User: How does a small helical binder grip a site where greasy side chains and proline-bearing loops lie beside charged groups that prefer water? The target is an archaeal YbaK/aminoacyl-tRNA synthetase-associated domain-containing protein, and the binder has 64 residues.

Target sequence: MNNVTKQIKELLESMNFNYKLLEHEPTPTSQIAAKVRGTSESQGAKAIVLRSRGKFLICVLPGNRKIDLAKMRAVIGEKSLSMATPDEVLKATGCVVGGVPPFGNLFSIPVYLDKSMLKNDEIAFNAGVQTASIVMKSEDYVKAVKPIIEEFSMTMS

Starting binder: SEEEIEDQEFMIYEDEIEIMLLMEAIMYYLKKGDKKKSKEYIKMLKEELAKAIKELEALAKMLR

Predicted structure:
């Protein structure tokens, strides 16, 4: 079992939270992930690692939305904002890009959760590898991670 | 502007990641001998590559 996947399971179990662990083929896109998991794209919590002024943050938002960079800059109060490189992601999280879970608390990285994720009773996400997913109550996720809840996504065009 | 260029770079980098993940998925299904899935993902990769070309063309115009 992947070390990060094990850490997530241990955290959720320590808080007595229910979850489903799914093992599956690679999910290179949010659309494929939704199909494989049997969930909607909006239930997919994608975790994007960004960099600002030498510090990392994780943005968590629905799979059918994208980050509005202007809103995100306003949320963090910084103009400097870029995606972390694959090497930076691996060093910071122990996960390869595409497998990062929305659990920045495990990596000492602040998590920003887009408010639209909370319209879903359950959310689904990659559990430290691209071939394993967790499905859990969004309410329990918020308690486990304690993210900063803001509005920073927009529809895909 | 500098912000527009940074936003374009962000989009290009995001697309690079999707391309990488699609290529890895193709290699996965080729290894398993699943030709149908391999062809499906190759089609998706072609679409993403076409998008990347447009994004690069837009960046090139910004740099004039």
């Amino acid at each position: 079992m992947n070390n990060v996947t094990k850490q997530i399971k241990e955290l959720l179990e320590s808080m007595n939270f229910n979850y489903k662990l799914l093992e599956h083929e690679p999910t290179p896109t949010s659309q494929i992930a939704a199909k494989v998991r049997g969930t909607s794209e909006s239930q997919g919590a994608k975790a994007i690692v960004l960099r600002s002024r030498g510090k990392f943050l994780i943005c968590v938002l629905p799979g059918n939305r994208k980050i509005d960079l202007a809103k995100m800059r306003a949320v963090i109060g910084e103009k400097s904002l870029s995606m972390a490189t694959p090497d930076e992601v691996l060093k910071a999280t122990g996960c390869v890009v595409g497998g990062v879970p929305p659990f920045g608390n495990l990596f000492s990285i602040p998590v920003y959760l887009d408010k639209s994720m909370l319209k879903n009773d359950e959310i689904a996400f990659n559990a430290g590898v691209q071939t394993a997913s967790i499905v859990m109550k969004s309410e329990d996720y918020v308690k486990a991670v304690k993210p900063i809840i803001e509005e920073f996504s927009m529809t895909m065009s | 502007s500098e912000e527009e260029i940074e936003d374009q770079e962000f989009m290009i980098y995001e697309d690079e990641i999707e391309i990488m993940l699609l290529m890895e998925a193709i290699m996965y299904y080729l290894k398993k001998g699943d030709k149908k899935k391999s062809k499906e993902y190759i089609k998706m990769l072609k679409e993403e590559l076409a998008k990347a070309i447009k994004e690069l063309e837009a960046l090139a115009k910004m740099l004039r």

Reply: It has to cover nonpolar surface without burying charges that lack a partner. The binder's first helix runs from target R73, past a hydrophobic patch around L50, L69 and M83, to the loop carrying P26 and P28. Its second helix reaches target I32. All structures and effects on binding here are computed, with nothing measured. Each design is compared with the baseline, the best one so far.

User: What do E3->F and F10->Y do in the binder's first helix?

Reply: Predicted affinity stays about level, so neither is kept. Binder E3 only grazes target R73 and K79, whereas F3 rests against R73. Binder F10 sits among target L50, L69, S82 and M83. Tyrosine keeps L69 and M83 but trades the others for I67, hydrogen bonding to its backbone.

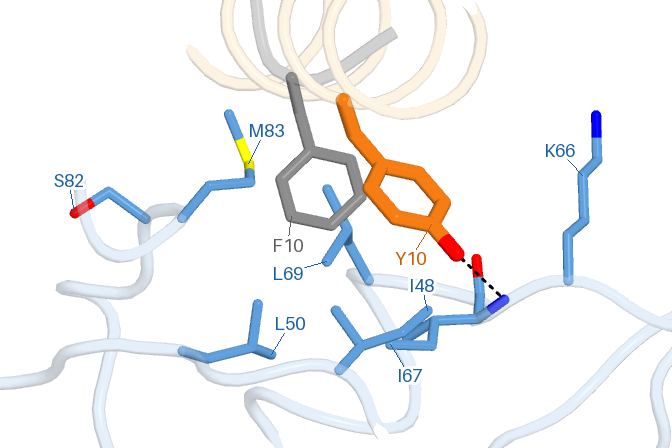
F10->Y, with the old side chain gray, the new one orange, and target residues including L50, I67, L69 and M83 blue. Here and below, any dashes link polar atoms that lie close in one sampled model; the description keeps to bonds found in a majority of the models.

User: And E3->K with F10->M?

Reply: This design also ranks about even with the baseline. The binder shifts: K3 pairs with target D68, and flexible M10 lies against target I48, I67 and M83. Binder D7 loses target L69 and R73, while binder L21 and E24 gain target Q130, so gains may offset losses.

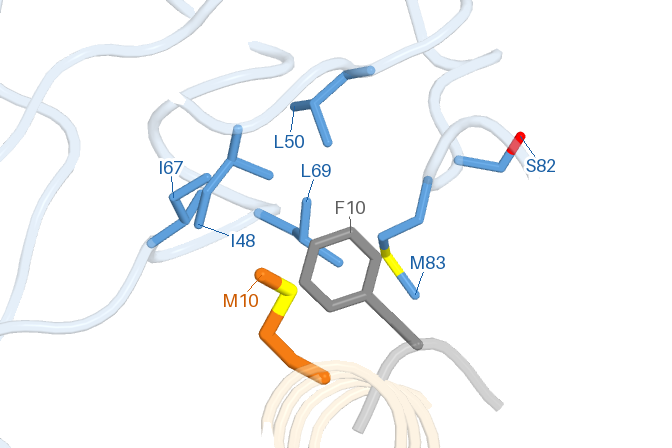
F10->M beside target I48, I67 and M83.

User: What about Y41->R, in the second helix?

Reply: The model sees little difference. Binder Y41 covers target P28 and I32, while arginine holds only I32, presumably through its hydrocarbon stem. The ring's contact with P28 seems dispensable.

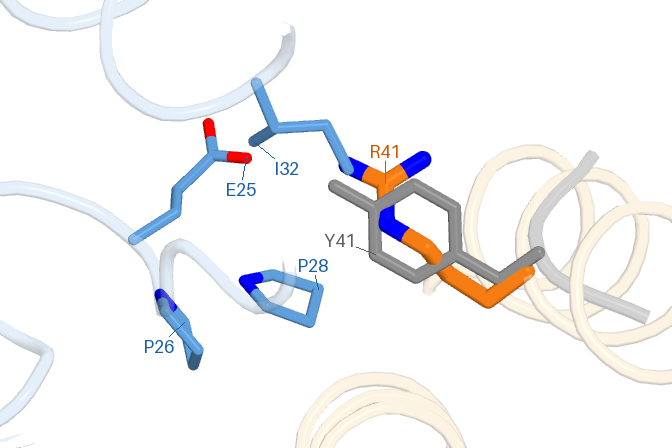
Y41->R near target P28 and I32.

User: How about L21->R and E24->N, in the first helix?

Reply: The pair is predicted to diminish binding. Binder L21 normally nestles against target P28 and G98, with binder E24 skimming target Q130. The model cannot place the altered binder reliably, so its contacts are unknown. Putting a charge on a nonpolar spot is a plausible cause.

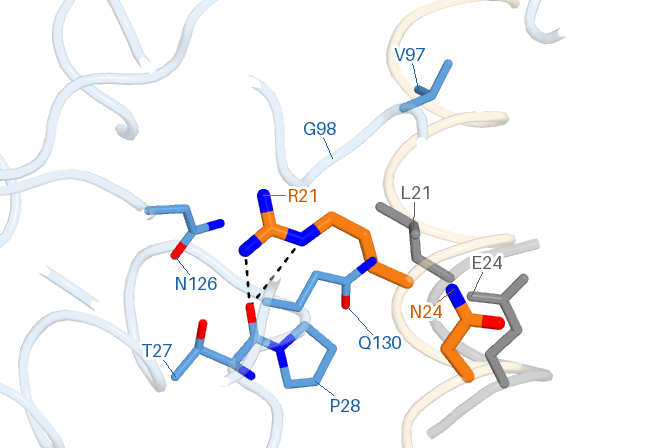
L21->R and E24->N near target P28, G98 and Q130.

User: What does F10->Y do alone?

Reply: It leaves predicted binding essentially unchanged. The hydroxyl-bearing ring again finds the backbone of target I67 and gives up L50 and S82, apparently an even trade. The starting binder remains the baseline.

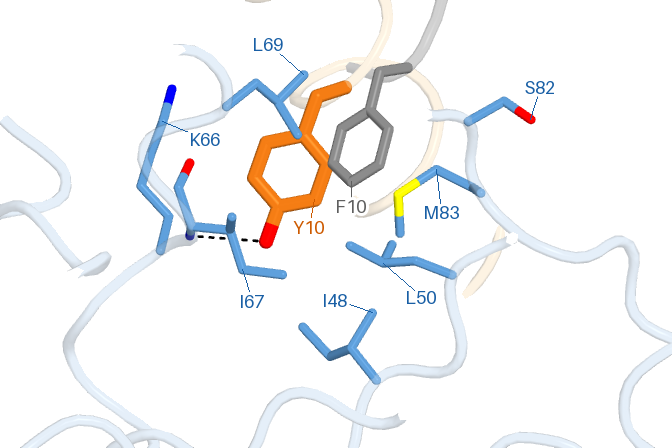
F10->Y among target L50, I67, L69 and M83.

User: And E6->Q with Y28->W, near opposite ends of the first helix?

Reply: Predicted affinity rises, and both changes enter the baseline. Binder E6 forms a salt bridge with target R73. Glutamine hydrogen bonds to R73 and also to the backbone of target L81; its amide can donate as well as accept. The larger W28 extends tyrosine's contact with target P26 to E25. Either change could account for the gain.

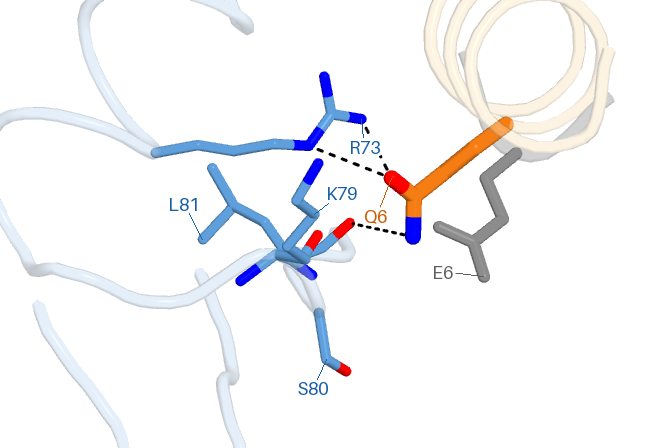
E6->Q beside target R73 and L81.

User: What happens with E3->R, I17->A and A25->V, all in that helix?

Reply: This design ranks lower. Binder R3 brings a positive charge close to target R73. Binder I17 lies against target V97, which alanine scarcely reaches, while V25 adds target P26 to alanine's contact with P28. Repulsion and lost packing are both reasonable suspects.

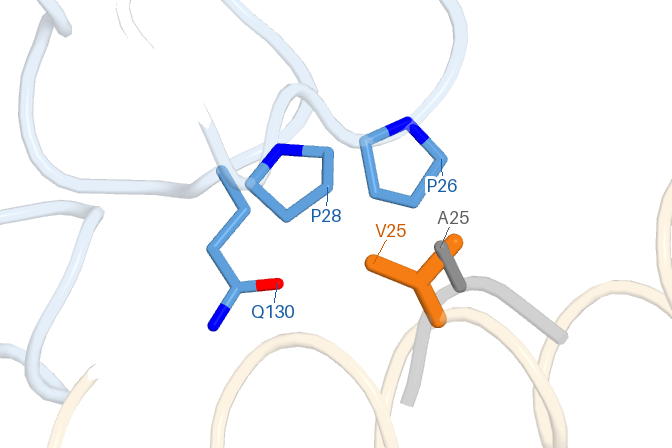
A25->V near target P26 and P28.

User: What about I17->D, L22->F and Y29->A?

Reply: They come out behind in the prediction. Binder D17 hardly meets target V97, and a carboxylate is poorly suited to that greasy surface. Binder F22 leaves leucine's partner, target P28, for T29, Q31 and I32, while A29 loses tyrosine's contact with target E25. The blame cannot be divided among them.

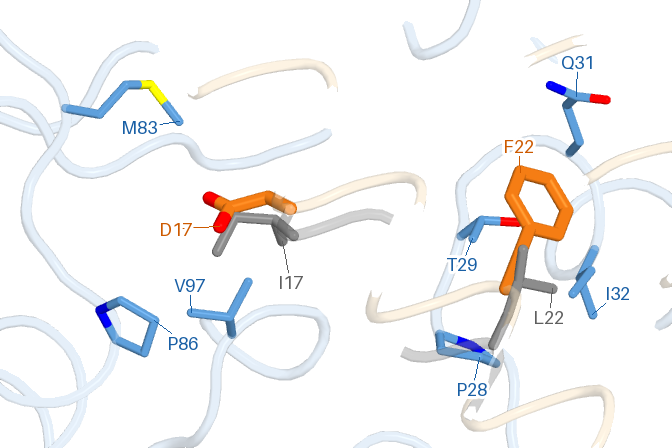
L22->F and I17->D near target P28, T29, I32 and V97.

User: And Q6->H, E18->L and Y41->M?

Reply: The prediction hardly moves, so the baseline stands. Binder H6 loses glutamine's hydrogen bonds, L18 largely lets go of target T29, and M41 keeps target I32 but not P28. New links from binder E3 to target R73 and from binder Y13 to target A84 may compensate.

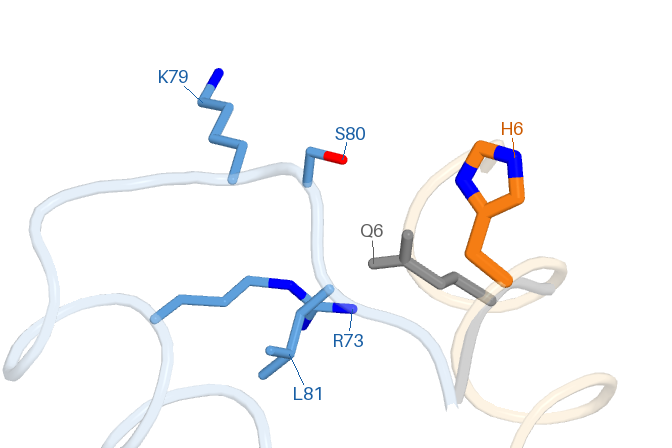
Q6->H near target R73 and L81.

User: How do L21->K, L22->V and E24->A fare?

Reply: By the model, this design is less likely to bind. Binder K21 keeps leucine's contacts with target P28 and G98 and adds hydrogen bonds to P28 and Q130. Binder V22 still meets P28, and position 24 still only brushes Q130. The contacts do not explain the drop, though stripping water from lysine could be costly.

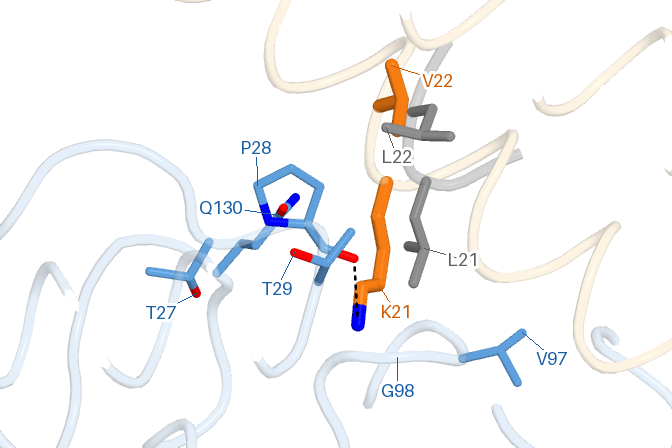
L21->K and L22->V near target P28, G98 and Q130.

User: What about Y13->S, in the first helix?

Reply: It is predicted to boost binding and joins the baseline. Both tyrosine and serine touch target M83, and binder E3 now forms a salt bridge with target R73. Removing the bulky ring may let the helix settle better, but the local contacts offer no clear explanation.

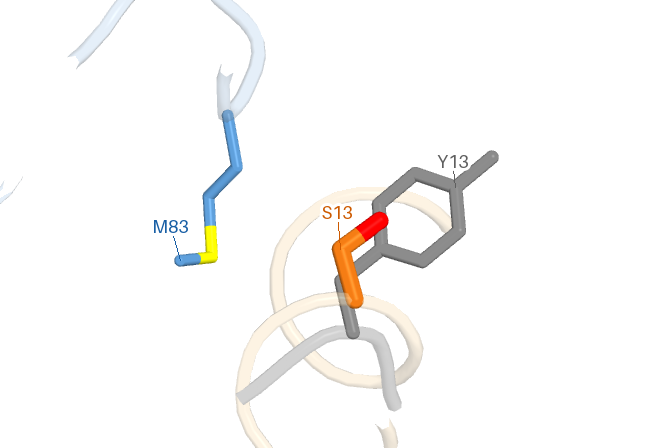
Y13->S beside target M83.

User: And D7->H, F10->L and A25->D?

Reply: Predicted affinity falls sharply. In the baseline, binder D7 meets target L69 and pairs with R73, F10 fills the hydrophobic patch, and A25 lies against target P28. No dependable arrangement emerges for the new design. Losing an acid, shrinking the ring and placing charge against proline could each contribute.

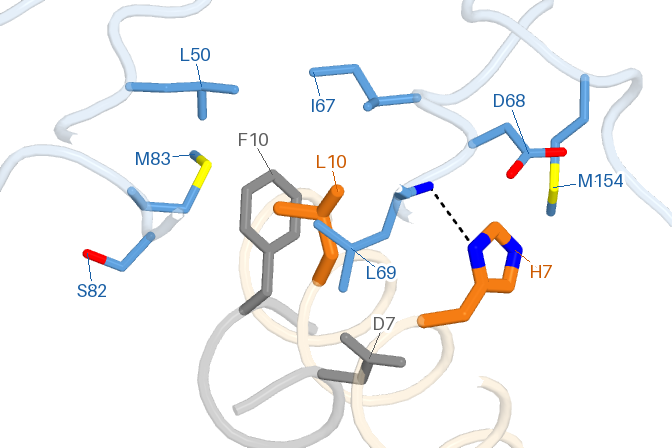
F10->L and D7->H near target L50, L69 and M83.

User: What do E14->I, L22->F and E24->T do along the first helix?

Reply: They finish roughly level in the prediction and are not kept. Binder I14 touches target M83 just as glutamate does, and F22 adds target T29 to P28. Binder T24 replaces a hydrogen bond to target Q130 with simple contact. These positions seem fairly tolerant.

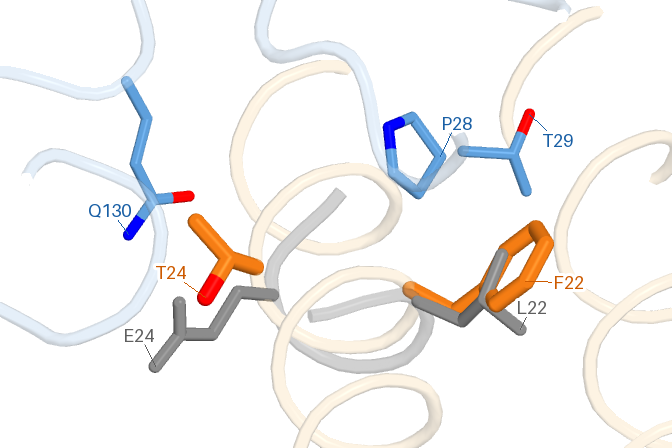
L22->F and E24->T near target P28, T29 and Q130.

User: How about F10->Y, M20->I and E24->D?

Reply: This design comes out ahead in the prediction, and all three changes carry forward. Binder Y10 now retains phenylalanine's partners, target L50, L69, S82 and M83. Binder I20 keeps methionine's contact with target P86 but not V97, and the shorter D24 loses the hydrogen bond to target Q130. Binder Y29 gains one to target E25. These contacts single out no cause, and F10->Y alone is neutral on the starting binder.

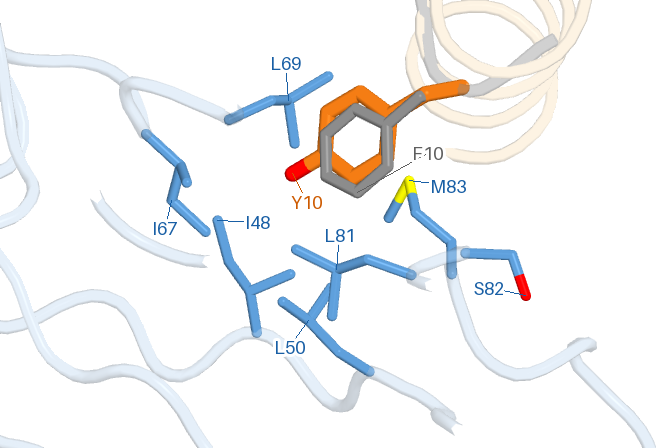
F10->Y among target L50, L69, S82 and M83.

User: And Y10->V?

Reply: It ranks far lower. Binder V10 still touches target L69 and M83 but loses L50 and S82, with nothing in exchange. Valine is probably too short to fill the patch as phenylalanine, tyrosine or methionine can, and it also favors helices less.

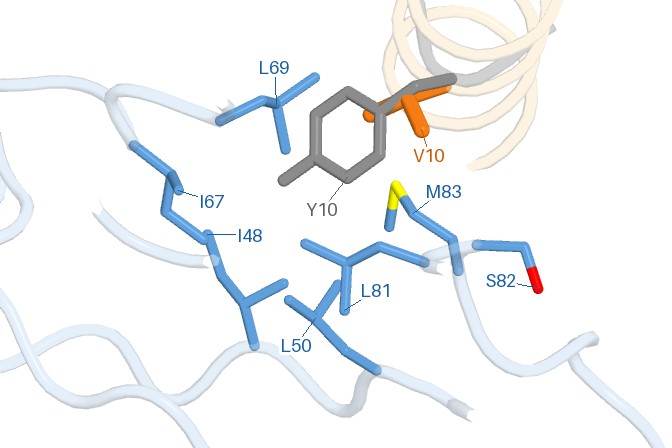
Y10->V amid target L50, L69, S82 and M83.

User: What about Y10->F, I17->K and A25->P?

Reply: Together they are predicted to diminish binding. Binder F10 keeps tyrosine's partners. Binder K17 retains target V97 but swaps P86 for M83, bringing charge to a nonpolar surface. Binder P25 touches target P26 as well as P28, yet proline tends to disrupt helices. Those last two changes are the likelier causes.

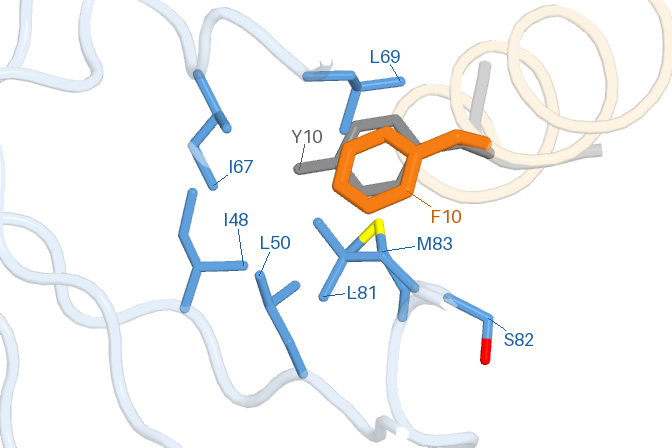
Y10->F among target L50, L69, S82 and M83.

User: And D7->Y and I20->D, with K37->Y in the second helix?

Reply: Predicted affinity falls. Binder Y7 keeps target L69 and gains K66 and M154, but forfeits aspartate's salt bridge with R73, which binder E3 also loses. Binder D20 drops isoleucine's contact with target P86, and position 37 remains only loosely near target E25. The lost pairing and packing may outweigh the additions.

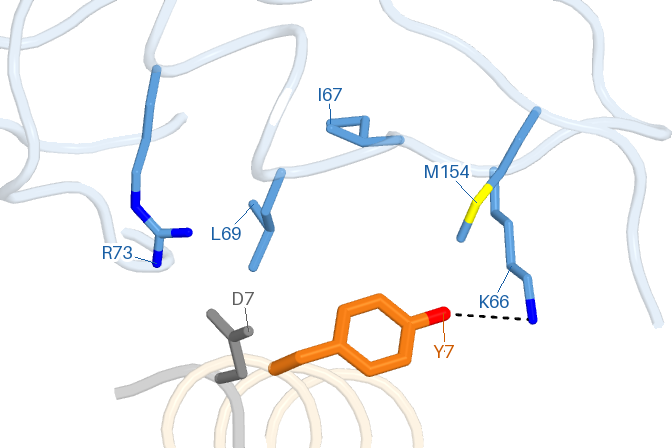
D7->Y near target K66, L69, R73 and M154.

User: What does E40->F do in the second helix?

Reply: The ranking is much the same, so it is not kept. Binder E40 has no lasting target partner, and phenylalanine only grazes target I32, which binder M44 stops touching. Extra hydrophobic bulk at this edge appears to add little.

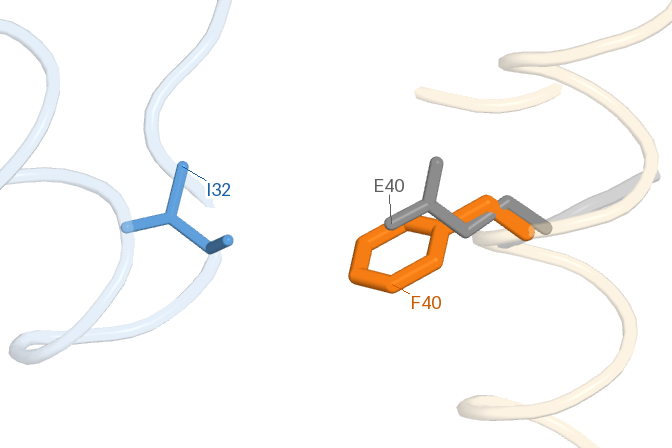
E40->F near target I32.

User: How about Y10->F, I20->L and Y41->D?

Reply: The model makes this design less likely to bind. Binder F10 and L20 preserve their predecessors' contacts, whereas D41 loses target P28 and nearly all contact with I32. Since arginine and methionine are tolerated there, a short acid may be unable to cover I32, though this design does not isolate it.

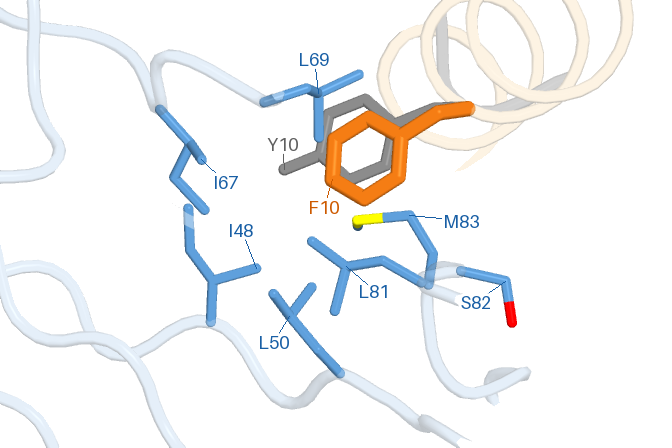
Y10->F beside target L50, L69, S82 and M83.

User: Which design is best overall?

Reply: The one combining E6->Q, F10->Y, Y13->S, M20->I, E24->D and Y28->W. It ranks far higher than the start, and its predicted interface is confident.

Final binder: SEEEIQDQEYMISEDEIEIILLMDAIMWYLKKGDKKKSKEYIKMLKEELAKAIKELEALAKMLR

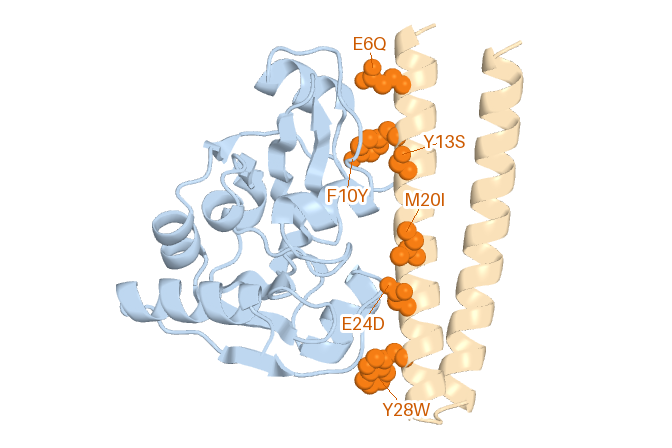
The final complex, with the target pale blue, the binder pale orange and the changed side chains as orange spheres.

User: What does this target want from a binder?

Reply: The predictions favor a large, mostly nonpolar side chain at binder position 10, ideally tyrosine or phenylalanine, against target L50, L69 and M83. They also prefer small serine to tyrosine at 13. Both lessons rest on single changes.

The rest comes mostly from combined changes and is less certain. Target R73 suits acids at binder positions 3 and 7, with glutamine at 6. Target P86, V97 and P28 suit aliphatic side chains at binder 17, 20 and 21, and alanine at 25. Aromatic residues at binder 28 and 29 cover target E25 and P26, while position 41 seems to need enough length to reach target I32.

The predictions argue against valine at binder 10, charges at 17, 20, 21 or 25, proline within the first helix, and a positive charge facing target R73.